# Fitting a nanobody to a Rhodovarius glyoxalase family protein

An exposed patch of β-strands poses an awkward chemical problem. Its nonpolar side chains offer surface to bury, but they lie among polar groups that need new partners when a binder displaces their water. Here the patch belongs to a glyoxalase/bleomycin resistance/dioxygenase family protein from Rhodovarius, possibly a single domain of it, and the binder is a nanobody (VHH).

Target sequence: MIGSHITFLYAENPAPCWDFYEGVLGLALARDQGRVRIYAMPGGGYLGVCQARAPRLAPMERQEGSVMLTLVVDDVPAWHARLAAHGPSPVMLSEAFRIEHFFLQDPAGHVVEVQRFLEPLP

Starting nanobody: EVQLVESGGGLVQPGGSLRLSCAASGGTSSTSIMGWFRQAPGKEREFVAAIFLGDGSTAYADSVKGRFTISADNSKNTAYLQMNSLKPEDTAVYYCAKWRLGNKPDWGQGTLVTVSS

Modelled complex:
């Protein structure tokens, strides 16, 4: 039985990201291993931010067509206002996918989606 | 760098319609947003509408909801703004913008829309 999951993001200088995920997003620090911090997600699972020695590609280029970090929230406009200093996209609606969302970059350049489902997942 | 060319501006009477087009050159990405902003004389540039090219999500300024419709044709790397029920207060230079998620927009040079009798 798979009991949980961790998603790791990598940054050459992770400290601004640690401040962002921990301080700005308010994620609970579950483990600090010096070069990596692991945050507990309120709904289960974990997000880790790890120091990389030398990333080969910028984070957005590594994410294109591959992965997306999506943070599921209950009040998208409120989070958009809270994150205004971080250059978020406009809040957008997709009727096709039944979501309300916006996007931003974390301090290392990872694309982050902040989203709610119009019809919650089971 | 993306180059954006707007077209479709002009003079129209109140209650009329116009359709703006914005053709983008360069790379297309499923994480791109296209949209319009406008600037009337003596005012700051304000958001009008945006569309996410990945899934067609849209956003509109309250002042244009129900009158303007944004759409995109990803195969032509082009976004459209259908402007109906135009009012004199819609008079402005309309600027197309395109940006990848979290980046600053690339801007077009603008197309003038004048709504006047």
């Amino acid at each position: 039985m798979i009991g949980s999951h961790i998603t790791f993001l990598y940054a050459e200088n992770p400290a601004p990201c640690w401040d962002f995920y921990e301080g700005v997003l308010g994620l609970a620090l579950a483990r600090d291993q010096g070069r990596v911090r692991i945050y507990a997600m309120p709904g289960g699972g974990y997000l880790g931010v790890c120091q990389a020695r030398a990333p080969r590609l910028a984070p957005m280029e590594r994410q294109e067509g591959s992965v997306m970090l999506t943070l599921v929230v209950d009040d998208v406009p409120a989070w958009h206002a809270r994150l205004a200093a971080h250059g978020p996209s406009p809040v957008m609606l997709s009727e096709a996918f039944r979501i309300e969302h916006f996007f931003l970059q974390d301090p290392a350049g990872h694309v982050v989606e902040v989203q709610r489902f119009l019809e919650p997942l089971p | 760098e993306v180059q954006l060319v707007e077209s479709g501006g002009g003079l129209v009477q109140p209650g009329g319609s116009l359709r703006l087009s914005c053709a983008a050159s360069g790379g297309t990405s499923s994480t791109s947003i296209m949209g319009w902003f406008r600037q009337a004389p003596g005012k700051e540039r304000e958001f009008v509408a945006a569309i996410f090219l990945g899934d067609g999500s849209t956003a509109y300024a309250d002042s244009v909801k129900g009158r303007f419709t944004i759409s995109a044709d990803n195969s032509k790397n082009t976004a459209y703004l259908q402007m109906n029920s135009l009012k004199p207060e819609d008079t402005a230079v309309y600027y197309c913008a395109k940006w990848r998620l979290g980046n600053k927009p690339d801007w077009g040079q603008g197309t003038l829309v004048t709504v006047s009798s």

Numbering runs sequentially along each chain, without an antibody scheme. Structures and outcomes alike are computed rather than measured, with each effect drawn from a comparison of predicted interfaces.

Initially, the binder's CDR2 lies against the target's M92, L93, S94, F97, H101 and F103. CDR3 reaches target P90, F103, Q105 and V111, while CDR1 touches M92 and hydrogen bonds to E64. Each variant is built on, and compared with, the best design so far, called the incumbent.

## W99->F

The mutation W99->F in CDR3 is predicted to be advantageous. Phenylalanine rests on target P90 as tryptophan did, so the smaller ring appears sufficient to cover the proline. Elsewhere, binder L101 gains packing against target Q105, while S29 and T31 lose their hydrogen bonds to target E64 and R100 leaves target M60. The benefit may come from this wider resettling. The variant becomes the incumbent.

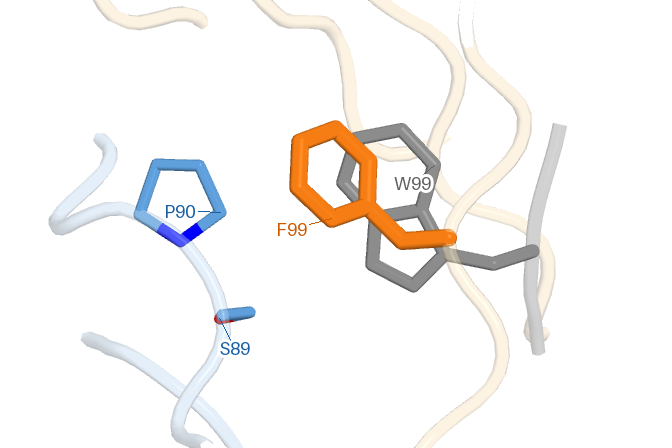
W99->F beside target S89 and P90, with the old side chain in gray, the new one in orange and target residues in blue. Throughout, dashed lines are the polar contacts of just the one model drawn; the description keeps to bonds found in a majority of the models.

## F52->M

With F52->M in CDR2, computed binding goes down. Phenylalanine spans target M92, H101 and F103. Methionine keeps the latter two but loses M92, as does binder S57. A broad, rigid ring probably fills this space better than a flexible chain, and F52 stays.

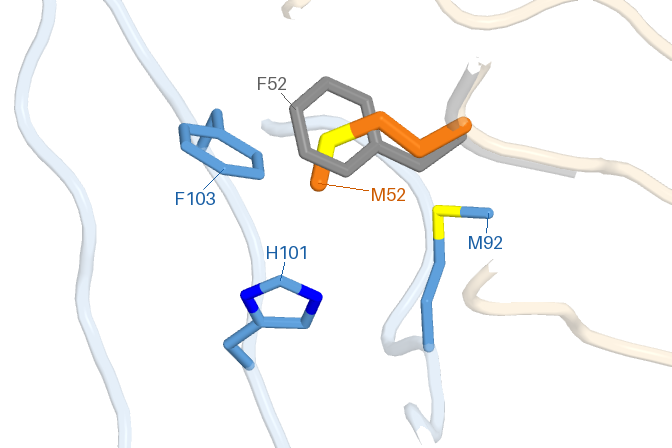
F52->M with target M92, H101 and F103.

## S57->N

S57->N, also in CDR2, is predicted to be severely damaging. Serine nestles against target M92, L93 and S94 and hydrogen bonds to H101; with asparagine, the nanobody cannot be placed reliably. An amide can form hydrogen bonds too, but it may need more room than this spot allows. The mutation is discarded.

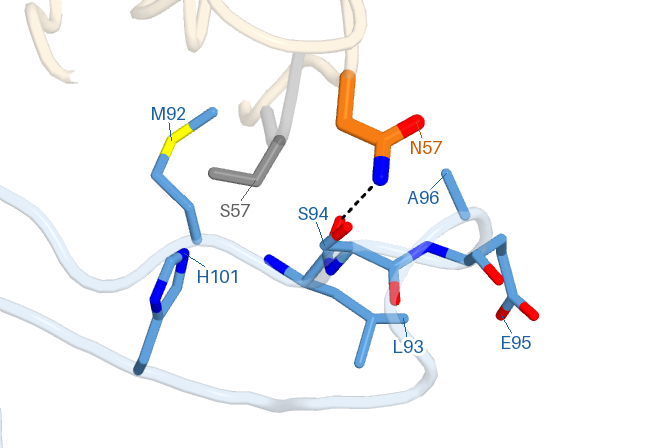
S57->N with target M92, L93, S94, E95, A96 and H101.

## N103->T

For N103->T in CDR3, the predicted effect is negative. The incumbent's asparagine has no lasting contact with the target, and threonine only grazes Q105. Binder R100 regains target M60, but L101 loses its packing on Q105. A β-branched residue may shift the loop unfavorably, and the variant is set aside.

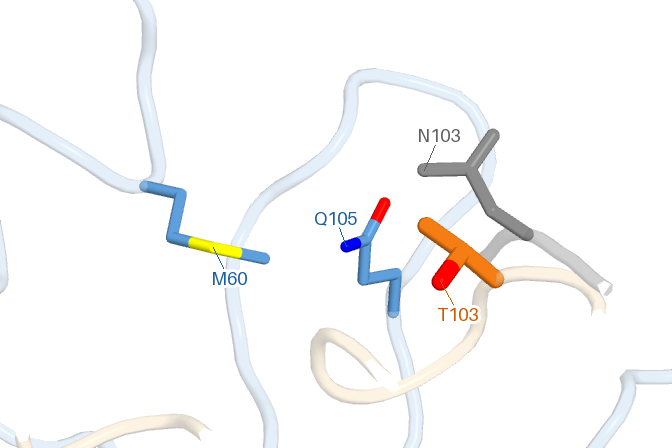
N103->T with target M60 and Q105.

## T31->Q, S57->I and A59->W

Combining T31->Q in CDR1 with S57->I and A59->W in CDR2 sends computed binding sharply down. No dependable arrangement of the complex emerges. Binder T31 had no stable contact, whereas S57 and A59 both sat against target M92. Enlarging those two could crowd the strand, although no single mutation can be blamed. None is kept.

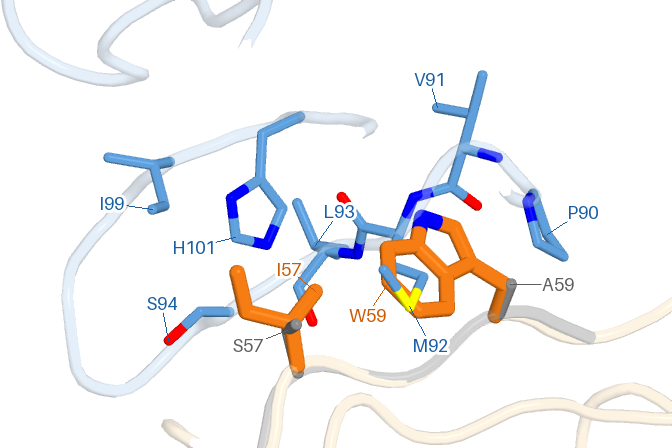
A59->W and S57->I, laid onto the earlier design's pose, with target P90, V91, M92, L93, S94, I99 and H101.

## S57->M

The predicted effect of S57->M is strongly negative. Methionine removes the hydroxyl suited to bonding with target H101 and brings a long chain to the spot beside M92, L93 and S94. The binder's position becomes uncertain. Since polar and nonpolar replacements both fare badly, limited space is a plausible common cause. Serine remains.

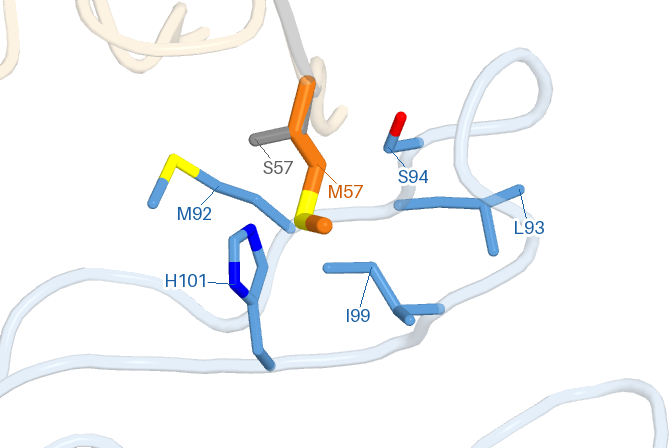
S57->M, laid onto the earlier design's pose, with target M92, L93, S94, I99 and H101.

## D55->E

D55->E in CDR2 is predicted to be highly damaging. Aspartate lies against target F97, but glutamate yields no trustworthy model of the complex. The mutation preserves the charge and adds only a methylene group. It may carry the carboxylate somewhere unfavorable, though the contacts do not explain so large an effect. The incumbent stands.

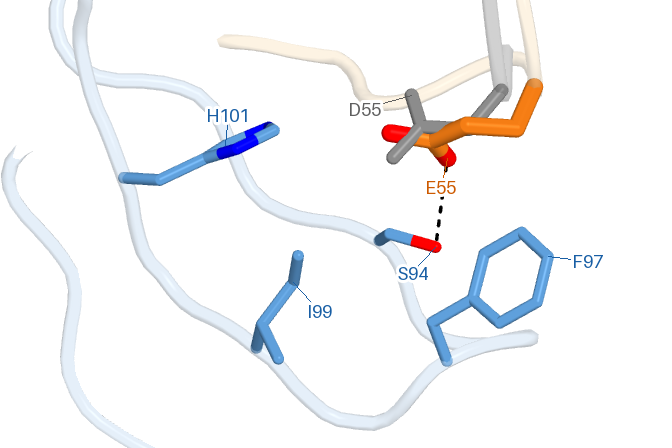
D55->E with target S94, F97, I99 and H101.

## F52->L, A59->I and L101->I

Computed binding falls steeply when F52->L and A59->I in CDR2 join L101->I in CDR3. Previously, F52 and A59 shared target M92, and L101 lay among target S89, F103, Q105 and V111. Now the nanobody finds no convincing placement. All the replacements are hydrophobic, which suggests that shape matters as well, but their separate effects are unresolved. The set is dropped.

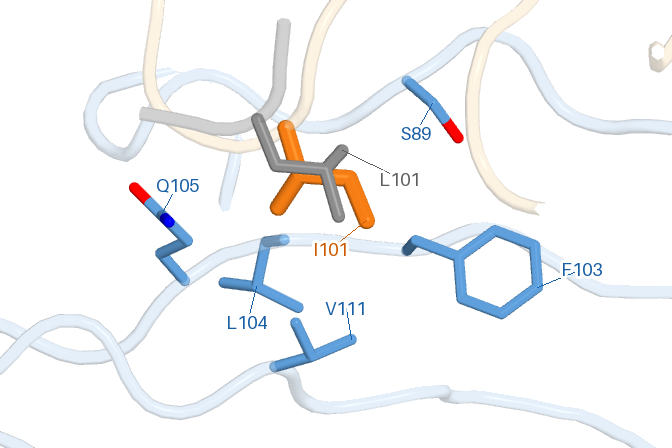
L101->I with target S89, F103, L104, Q105 and V111.

## D55->P

Introducing D55->P is predicted to be damaging. Proline still touches target F97, as aspartate does, so a missing contact is not the explanation. Its ring restricts the backbone and removes the amide hydrogen, which may disturb the CDR2 turn. Aspartate is retained.

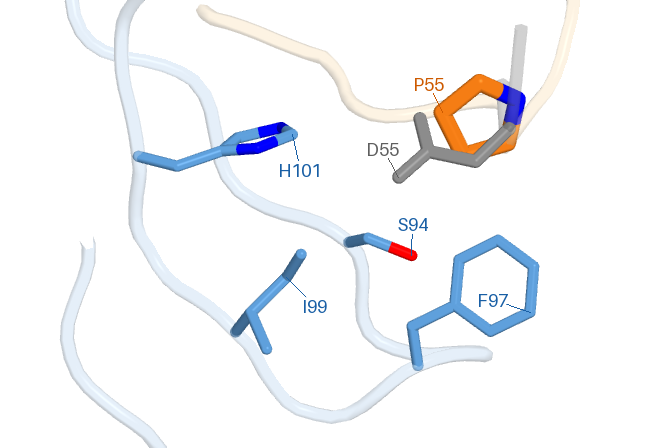
D55->P with target S94, F97, I99 and H101.

## T31->I

With T31->I in CDR1, computed binding goes up. Threonine has no persistent partner in the incumbent, whereas isoleucine reaches target F103 and V111. Both residues are β-branched, but an ethyl group now replaces the hydroxyl. The likely benefit is fuller burial of the nonpolar patch that binder L101 also covers. This variant takes over as the incumbent, carrying F99 and I31.

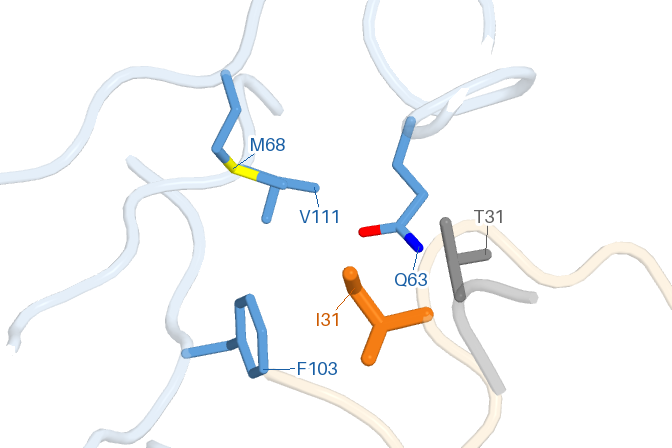
T31->I with target Q63, M68, F103 and V111.

## R100->Y

The predicted effect of R100->Y in CDR3 is negative. Arginine merely brushes target G87, and tyrosine finds no consistent partner, so the ring adds no evident packing. Loss of the positive charge or a change in loop shape could matter, but the contacts leave the cause open. R100 stays.

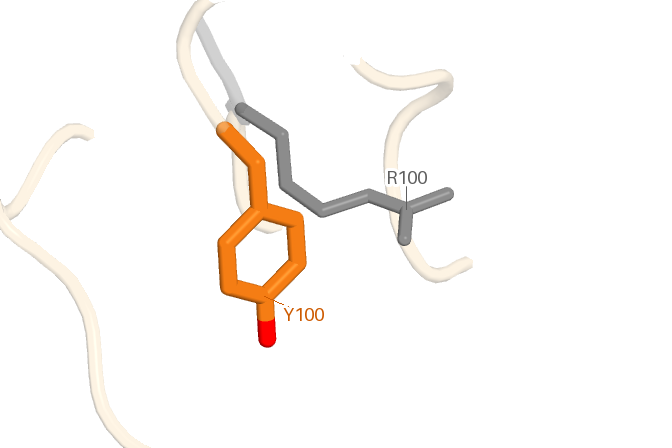
R100->Y, with no target residue close enough to be drawn.

## S30->T, S32->N and N103->G

Together, S30->T and S32->N in CDR1 and N103->G in CDR3 are predicted to be advantageous. Binder S30 only skimmed target Q63 and V111, while T30, with its extra methyl group, settles against R62 and Q63. Positions 32 and 103 make no sustained target contact before or after, although they could influence loop shape. Credit cannot be assigned to any one mutation, and all three pass into the new incumbent.

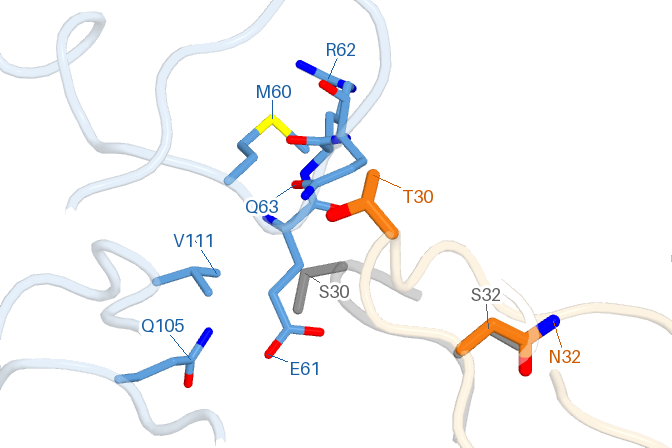
S30->T and S32->N with target M60, E61, R62, Q63, Q105 and V111.

## D55->Y

D55->Y is predicted to be tolerated, with essentially no change. Tyrosine keeps the contact with target F97 and extends to I99 and H101. There appears to be room for a ring, and the negative charge seems dispensable, yet the added contacts bring no net gain. The incumbent keeps D55.

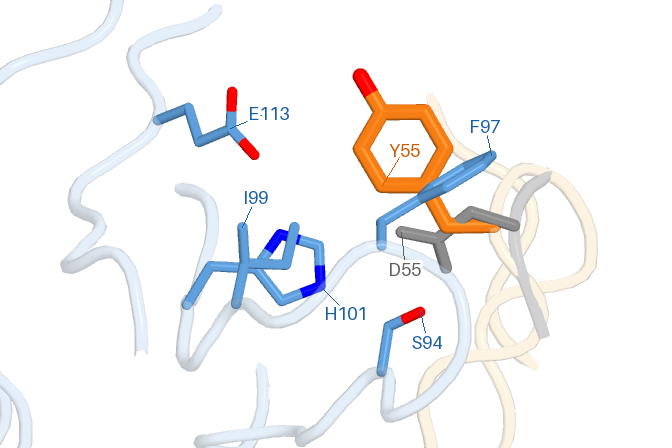
D55->Y with target S94, F97, I99, H101 and E113.

## S57->D

Under S57->D, computed binding drops markedly. Like serine, aspartate touches target M92 and S94 and hydrogen bonds to H101; it also packs against L93 and bonds to S94. Binder F47 and A50 pick up target P90, but F52 loses target H101 and D55 loses F97. The larger side chain seems to displace CDR2, and partly burying a charge may add to the cost. The variant is rejected despite its extra hydrogen bonding.

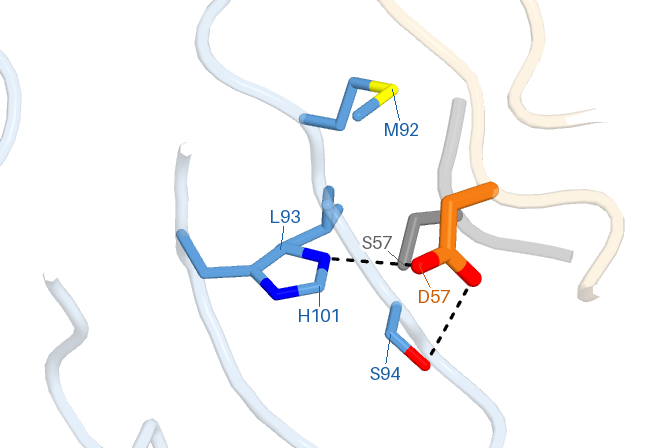
S57->D with target M92, L93, S94 and H101.

## L101->I

On its own, L101->I is predicted to be damaging. Leucine contacts target S89, F103, L104, Q105 and V111. Its isomer keeps all but V111, and a new contact between binder T30 and target E64 does not make up the difference. Branching closer to the backbone probably costs the reach needed to cover the valine. Leucine remains.

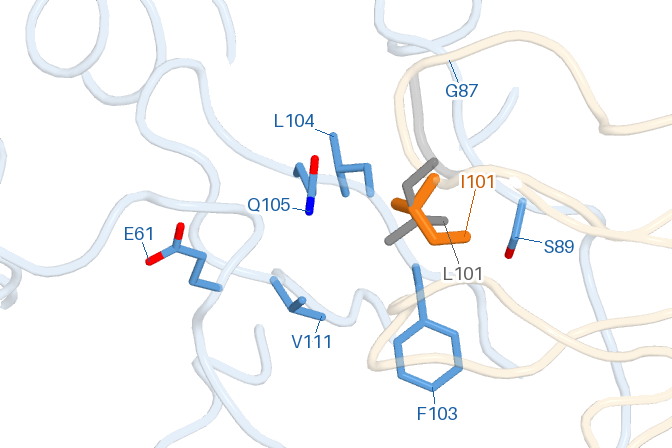
L101->I with target E61, G87, S89, F103, L104, Q105 and V111.

## D55->N

D55->N leaves computed binding about level. Asparagine has nearly the shape of aspartate and lies against target F97 in its place, supporting the inference that this contact needs no charge. The incumbent is unchanged.

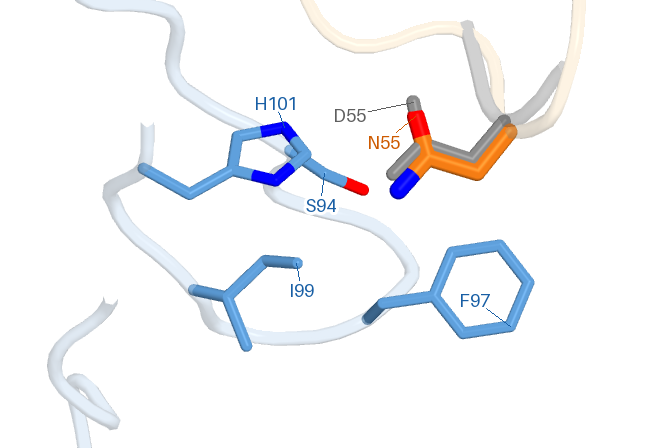
D55->N with target S94, F97, I99 and H101.

## S29->D

For S29->D in CDR1, the predicted effect is neutral. Serine hydrogen bonds to target E61, while aspartate, a poor partner for another carboxylate, holds no contact. That bond probably contributes little, as is common where water competes at an interface's edge. S29 is kept.

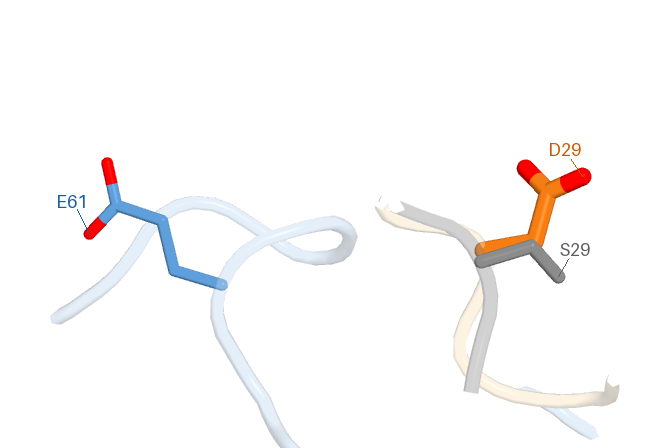
S29->D with target E61.

## The resulting design

The best design overall carries S30->T, T31->I, S32->N, W99->F and N103->G. Its predicted binding is far better than that of the starting nanobody, and its interface is modelled with confidence.

Final nanobody: EVQLVESGGGLVQPGGSLRLSCAASGGTSTINIMGWFRQAPGKEREFVAAIFLGDGSTAYADSVKGRFTISADNSKNTAYLQMNSLKPEDTAVYYCAKFRLGGKPDWGQGTLVTVSS

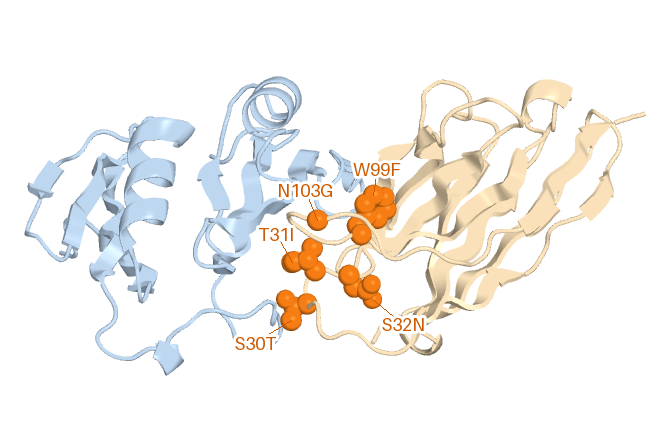
The whole final complex, with the target in pale blue, the binder in pale orange and side chains that differ from the start as orange spheres.

## What this target wants from a binder

The predictions favor well-fitted nonpolar cover over the target's strands. Binder F52 supplies an aromatic ring across target M92, H101 and F103, with I33 and A59 also against M92. Binder I31 and L101 share target F103 and V111, and leucine suits position 101 better than its isomer. Over target P90, phenylalanine at binder position 99 is preferred to tryptophan.

Binder position 57 is the most demanding of those explored. It favors a small serine that hydrogen bonds to target H101, and every larger replacement tried is predicted to be very damaging. Backbone hydrogen bonds from binder T58 to target L93 and from binder G102 to target G87 also feature in the final model, although neither position is varied.

Toward the edges, the predictions favor T30, N32 and G103 as a set, and accept serine or aspartate at binder position 29 and aspartate, asparagine or tyrosine at 55. They argue against glutamate or proline at 55, methionine at 52, tyrosine at 100 and threonine at 103. Above all, they discourage adding contacts at the expense of the close fit between CDR2 and the target.